# Redesigning a nanobody against the ATP synthase epsilon subunit

The target, F0F1 ATP synthase subunit epsilon from Entomoplasmataceae: MGLKLRIVTPNGRFINDKVVDIVNIQSIDGDMGILEHSIPIVTALKIGVVTFREKDVTTYVHVHRGIMETDGELCTIITERLYLVDANKQRLETPHHLS

The starting nanobody, numbered sequentially along its chain: QVQLQESGGGLVQPGGSLRLSCAASGSISDSDIMGWYRQAPGKQREPVAISFSDGSTVYAEPVKGRFTISRDNAQNKVYLQMNSLKPEDTAVYYCWLFRYRTSRRSWGQGTQVTVSS

Computed backbone of the complex, before any changes:
């Protein structure tokens, strides 16, 4: 039914297996869009904005150092810290978990 | 390029403790990430604990509160203190290094941990 997204920080799972259409990351290997059924990838995240889209809603997350790993069914991001931003990269209030 | 050597595995009773250690040889950047994965029989290798270079740590949910990862930056070692061990923790534990600048993973050979009466 779609790609699952898990985002984990030292505070726990910020996002816990949410079904999304695409995850866009900034990687040291280049910018990438992660879709369901991709080949397995592991890559280092740049400090920057990760986005994901669920239907017509795009969520923007500023992440620090981290890792993205995907098997094509689950995309896992592990980062040392994060916060939500709007489309203009202005910081938003960030809950401990985003449902 | 980097070689990882685990030690400290063994047989332990439920409720017991073990301390795993891992020595990294070769060139290690201050941005590299180190940690532990485990693989139980018939299961996929899964992350257990990850230590970022800034001292922050991430734990798998089944081990939170029982396992503690730590690093000795002077000796390029990483440790996993495992307390309150359960039979479900039985697995081969692998030391792991993620080379941040190249997105490359390095694995140790693994050390067996068996929790049984």
């Amino acid at each position: 039914m779609g790609l699952k997204l898990r985002i984990v920080t030292p505070n726990g799972r910020f996002i816990n297996d949410k079904v999304v259409d695409i995850v866009n990351i900034q990687s040291i290997d280049g910018d990438m869009g992660i879709l369901e059924h991709s080949i397995p990838i592991v890559t280092a995240l740049k400090i920057g904005v990760v986005t994901f889209r669920e239907k017509d809603v795009t969520t923007y997350v500023h992440v620090h150092r981290g890792i993205m790993e995907t098997d094509g069914e689950l995309c896992t991001i592990i980062t040392e810290r994060l916060y939500l931003v709007d489309a203009n990269k202005q910081r938003l209030e960030t809950p401990h978990h985003l449902s | 390029q980097v070689q990882l050597q685990e030690s400290g595995g063994g047989l332990v009773q439920p409720g017991g403790s073990l301390r795993l250690s891992c020595a990294a040889s070769g060139s290690i950047s201050d941005s590299d990430i180190m940690g532990w994965y485990r693989q139980a029989p018939g299961k996929q290798r899964e992350p257990v604990a990850i230590s970022f270079s800034d001292g922050s740590t991430v734990y798998a949910e089944p081990v939170k509160g029982r396992f503690t990862i730590s690093r000795d930056n002077a000796q390029n070692k990483v440790y996993l203190q495992m307390n309150s061990l359960k039979p479900e923790d039985t697995a081969v534990y692998y030391c792991w290094l993620f080379r941040y600048r190249t997105s490359r993973r390095s694995w140790g050979q693994g050390t067996q941990v068996t929790v049984s009466s």

The site was a face of target strands, including V42, A44, I67 and I78, bordered by loops carrying P10, R65 and E80. The binder met it mainly through CDR2 and CDR3. Every structure and binding effect here came from computation, not experiment.

Round 1. With D54G/V58I in CDR2, the modelled complex seemed more tightly bound, and this became the baseline. D54 had formed a salt bridge with the target's R81 but sat near its like-charged E80. Glycine removed both interactions, and the binder's S56 gained a hydrogen bond to E80, so relieved repulsion may have helped. I58 kept valine's contacts with the target's V8, T9 and P10, while the binder's I50 took over against I78.

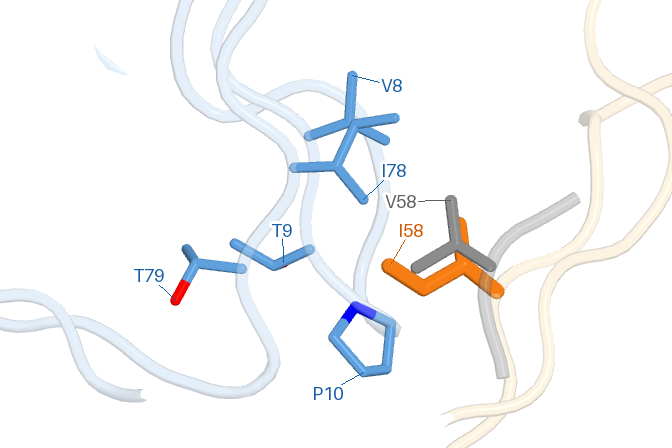
V58I beside target V8, T9, P10 and I78, with the old side chain gray, the new one orange and target residues blue. These views use one predicted model apiece and draw its polar contacts as dashes; the text goes by what most predictions agree on, which may be fewer bonds.

Round 2. Introducing F52L/Y100V sharply decreased predicted affinity, leaving no reliable pose. In CDR2, F52 had lain against the target's G66 and I78 to E80. In CDR3, Y100 had touched the target's A44 and R65 and hydrogen-bonded to the backbone of L45 and G66. Both replacements were smaller and lacked rings, and either could have been responsible.

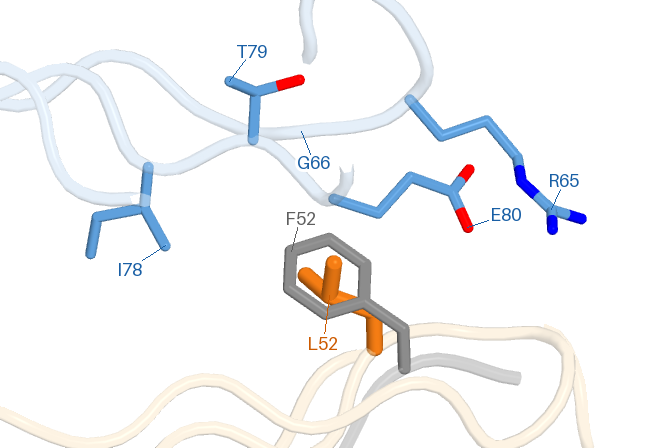
F52L with target R65, G66, I78, T79 and E80.

Round 3. With F52M/S103Y, the binder was predicted to hold the target far less firmly, and could not be placed with confidence. Methionine lacked the flat face of F52. In CDR3, S103 had hydrogen-bonded to the target's T43 and the backbone of A44, a close fit that tyrosine may have been too bulky to keep.

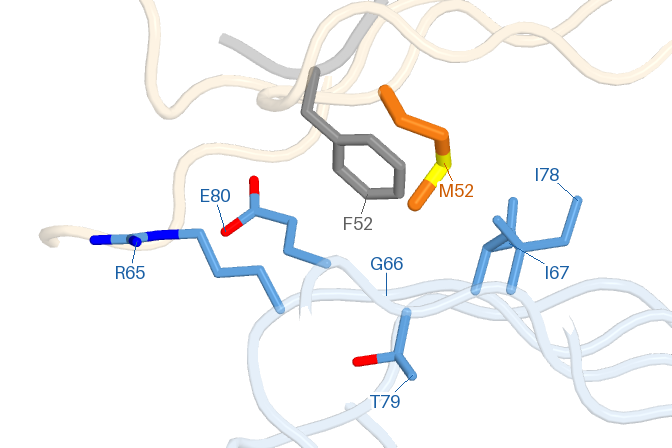
F52M with target R65, G66, I67 and I78 to E80.

Round 4. With T57I/R99Q, the complex seemed more tightly bound in the model, and both changes were kept. CDR2 position 57 only grazed the target's P10 before and after, and CDR3 position 99 made no lasting contact. The contacts did not explain the gain.

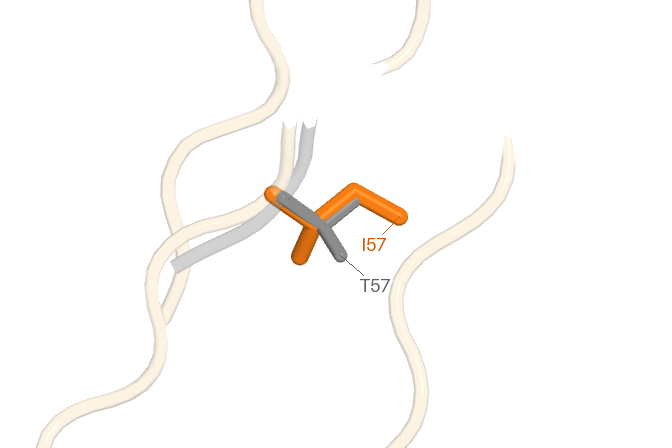
T57I, with no target residue close enough to draw.

Round 5. Introducing W96F/F98Y into CDR3 greatly decreased predicted affinity. F96 still touched the target's I67, and Y98 kept A44 and I67 but lost V42 and T43. The binder's S56 and S103 also lost their hydrogen bonds to E80 and T43. A smaller ring at 96, or an added hydroxyl on this largely nonpolar patch, may have disturbed the fit.

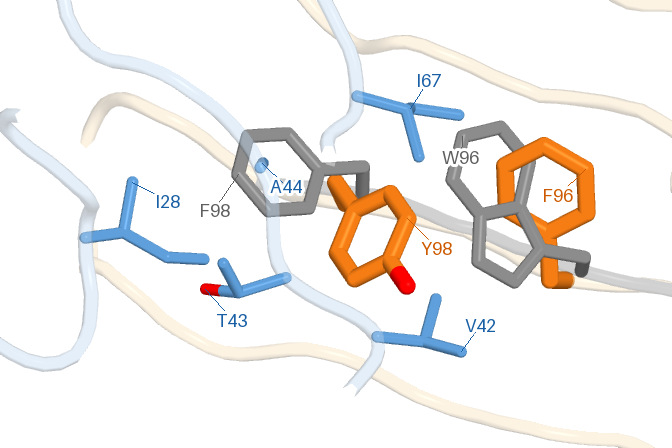
W96F/F98Y near target V42, T43, A44 and I67, with the old binder laid onto the new pose.

Round 6. With I33L/S53P/S56T/R105E, the binder was predicted to hold the target more firmly, making this the new baseline. In CDR1, L33 eased away from the target's I67, while in CDR2, P53 settled against R65, which serine had only brushed. T56 kept the hydrogen bond to E80. In CDR3, E105 still touched the target's V42 but replaced a salt bridge to E69 with a like-charge pairing, as the binder's framework Y37 gained a hydrogen bond to E69. No single change could be credited.

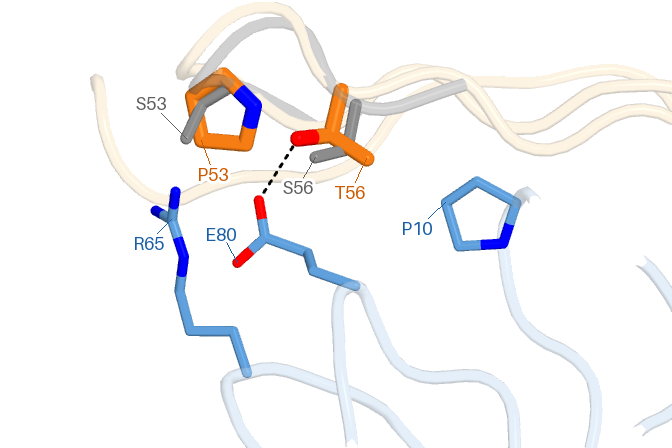
S53P/S56T with target P10, R65 and E80.

Round 7. With T56S/E105R, the modelled complex seemed about as tightly bound, so the baseline stayed. Either hydroxyl at 56 bonded to the target's E80. The salt bridge to E69 returned, but the binder's Y37 lost its bond there. Since undoing these two changes cost nothing evident, the previous gain probably came from I33L, S53P or both.

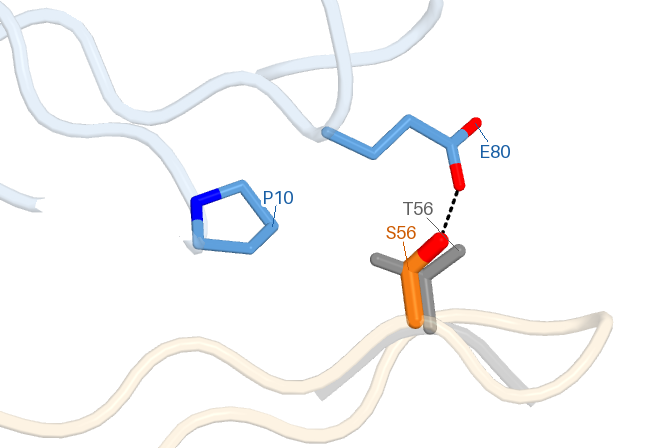
T56S with target P10 and E80.

Round 8. Introducing Y100M/S103R decreased predicted affinity by a large margin. Of tyrosine's target contacts, M100 kept only A44, losing both backbone hydrogen bonds. R103 left T43 and A44 to reach the target's I28 and form a salt bridge with D29. That new charge pair apparently could not make up for the lost contacts.

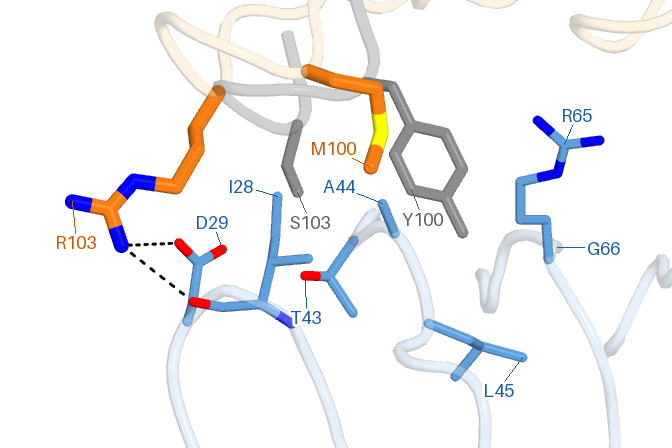
Y100M/S103R among target I28, D29, T43 to L45, R65 and G66.

Round 9. With F52R/F98M, the predicted hold on the target was far weaker, and no trustworthy pose emerged. F52 had covered the target's R65, G66, T79 and E80, and F98 had covered V42 to A44 and I67. Flexible chains replaced both rigid rings, and arginine may also have been repelled by R65.

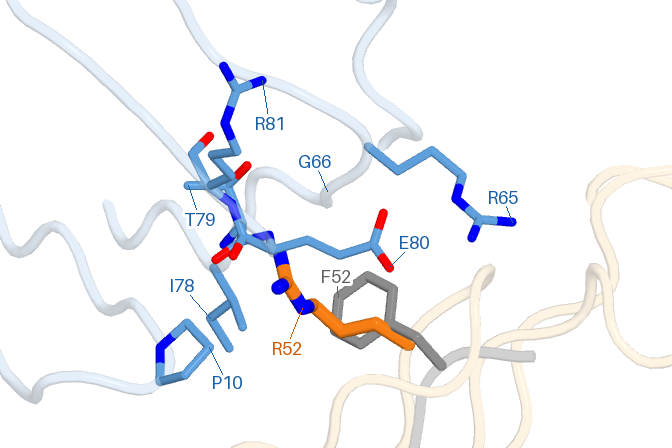
F52R near target R65, G66, T79 and E80, with the variant laid onto the earlier design's pose.

Round 10. With P53Q/T102I, the complex seemed just as tightly bound in the model, and neither change was kept. Glutamine rested on the target's R65 as proline had, and CDR3 position 102 still only skimmed I28. Both positions appeared to allow some variety.

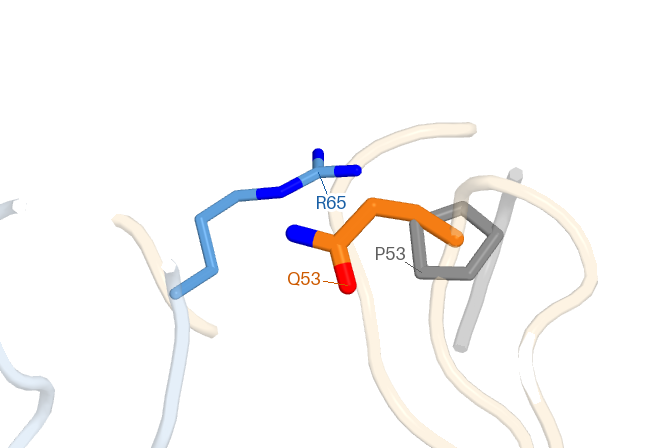
P53Q with target R65.

Round 11. Introducing L33Q/I50V decreased predicted affinity and produced a different pose. The binder's Q33 hydrogen-bonded to the backbone of the target's G33, away from I67, while V50 touched I39 instead of I78. A polar group at 33 or a shorter chain at 50 may have suited the original nonpolar face less well.

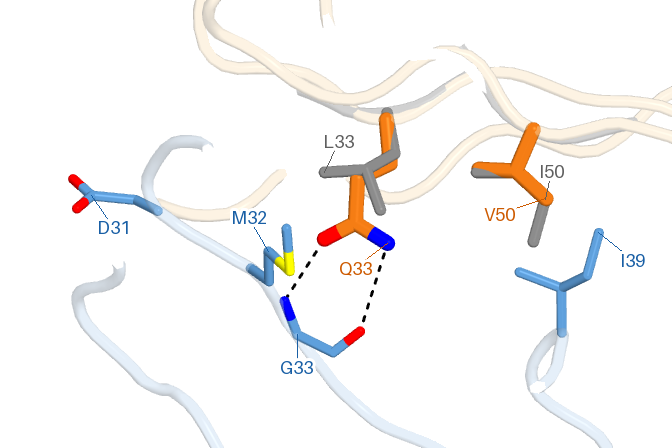
L33Q/I50V near target D31, M32, G33 and I39, with the old binder laid onto the new pose.

Round 12. With F52G/I58L, the binder was predicted to grip far less firmly and had no dependable pose. Glycine removed the whole side chain that had lain over the target's G66 and T79. Leucine only reshaped the one against T9 and P10, making F52G the likelier cause.

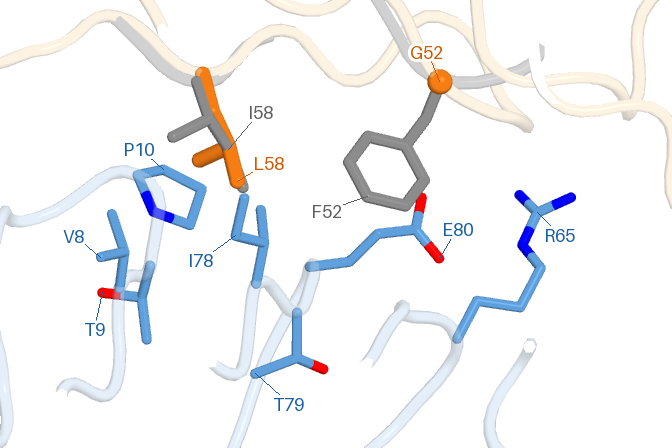
F52G/I58L near target T9, P10, R65, T79 and E80, with the variant laid onto the earlier design's pose.

Round 13. With I50W/T56G/S103M/E105R, the modelled complex seemed much more loosely bound, and the pose shifted. W50 reached the target's I67 as well as I78, but G56 lost the hydrogen bond to E80, and M103 gave up those to T43 and A44 for contact with I28. R105 left the target's V42 and paired with D29. Arginine had been tolerated there before, which pointed to the added bulk or the missing hydroxyls.

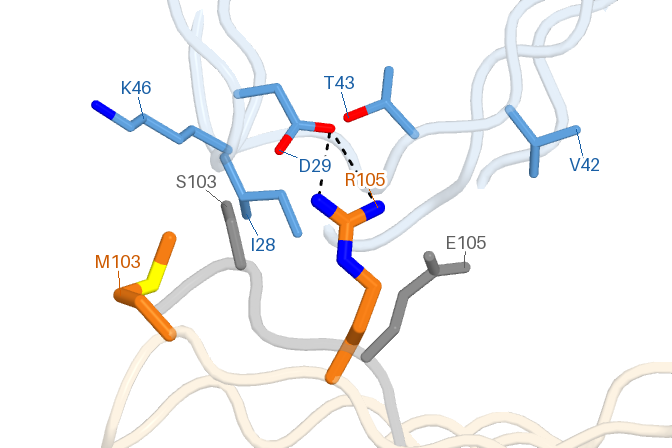
S103M/E105R near target I28, D29, V42 and T43, with the old binder laid onto the new pose.

Round 14. Introducing T56A/I58L/F98I/E105V greatly decreased predicted affinity and also shifted the pose. L58 kept the target's T9 and P10, but A56 could not hydrogen-bond to E80. I98 retained only A44 from the patch phenylalanine had covered, and V105 lost V42. Shorter side chains in CDR3 probably left that strand poorly covered.

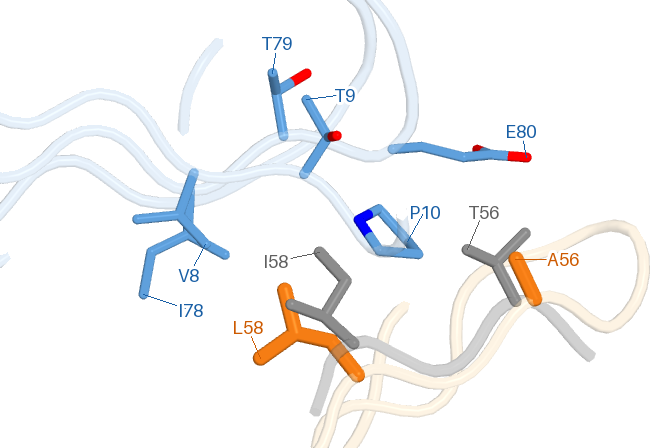
T56A/I58L with target V8, T9, P10 and E80.

Round 15. With I58V/Y100N, the predicted grip was far weaker, with no convincing pose. Valine at 58 had sat against the target's T9 and P10 in the starting design, so suspicion fell on Y100N. Asparagine could form hydrogen bonds, but probably lacked the reach to bridge to the target backbone at L45 and G66.

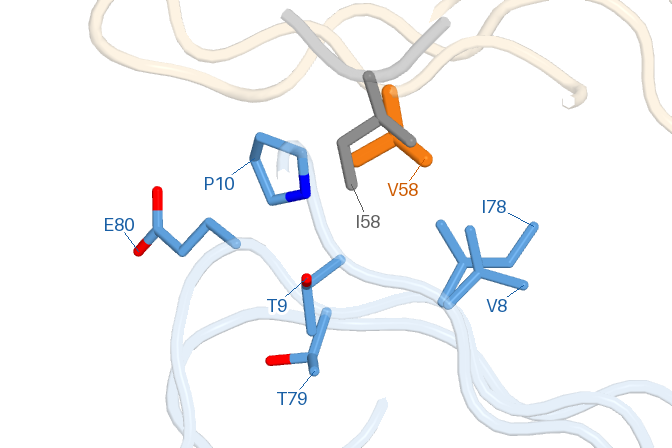
I58V with target V8, T9, P10 and I78.

Round 16. With I50V/T56L/S103N/E105Q, the complex seemed much more loosely bound in the model. V50 lost the target's I78, and L56 touched E80 without a hydrogen bond. Q105 stayed on V42, while N103 kept serine's bonds to T43 and A44 and added one to D29. The contacts thus pointed more to the CDR2 changes, though neither was tested alone.

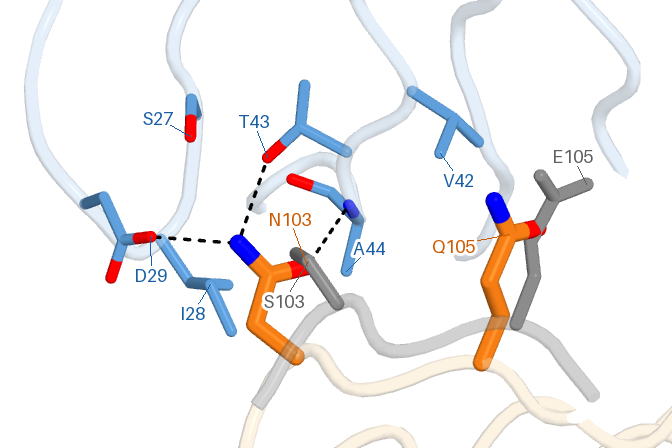
S103N/E105Q with target I28, D29, V42, T43 and A44.

The best design was the baseline from round 6, carrying I33L/S53P/D54G/S56T/T57I/V58I/R99Q/R105E. It had a confidently modelled interface and was predicted to bind far better than the start.

Its sequence: QVQLQESGGGLVQPGGSLRLSCAASGSISDSDLMGWYRQAPGKQREPVAISFPGGTIIYAEPVKGRFTISRDNAQNKVYLQMNSLKPEDTAVYYCWLFQYRTSRESWGQGTQVTVSS

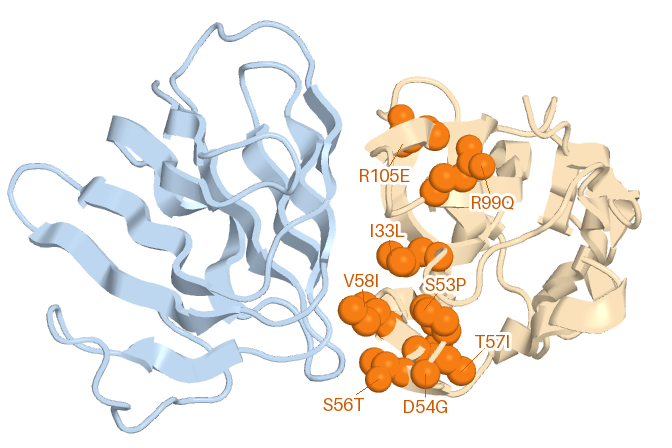
The final complex, with the target pale blue, the binder pale orange and side chains that differ from the start as orange spheres.

For this target, the predictions favored an aromatic core: the binder's F52 over the target's G66 and T79, F98 across V42 to A44, W96 on I67, and Y100 bonding to the backbone of L45 and G66. Every variant that altered one of these fared far worse, though always with other changes present.

Around that core, they favored isoleucine at binder positions 50 and 58, against the target's I78 and P10, and small hydroxyl side chains at 56 and 103, bonding to E80 and T43. Leucine suited position 33, proline or glutamine suited 53, and either charge was tolerated at 105. The patterns to avoid were replacing the rings, adding bulk at 103, dropping the hydroxyl at 56 and, more tentatively, placing an acid at 54 beside the target's E80. New salt bridges to the target's D29 did not rescue designs that had lost their central contacts.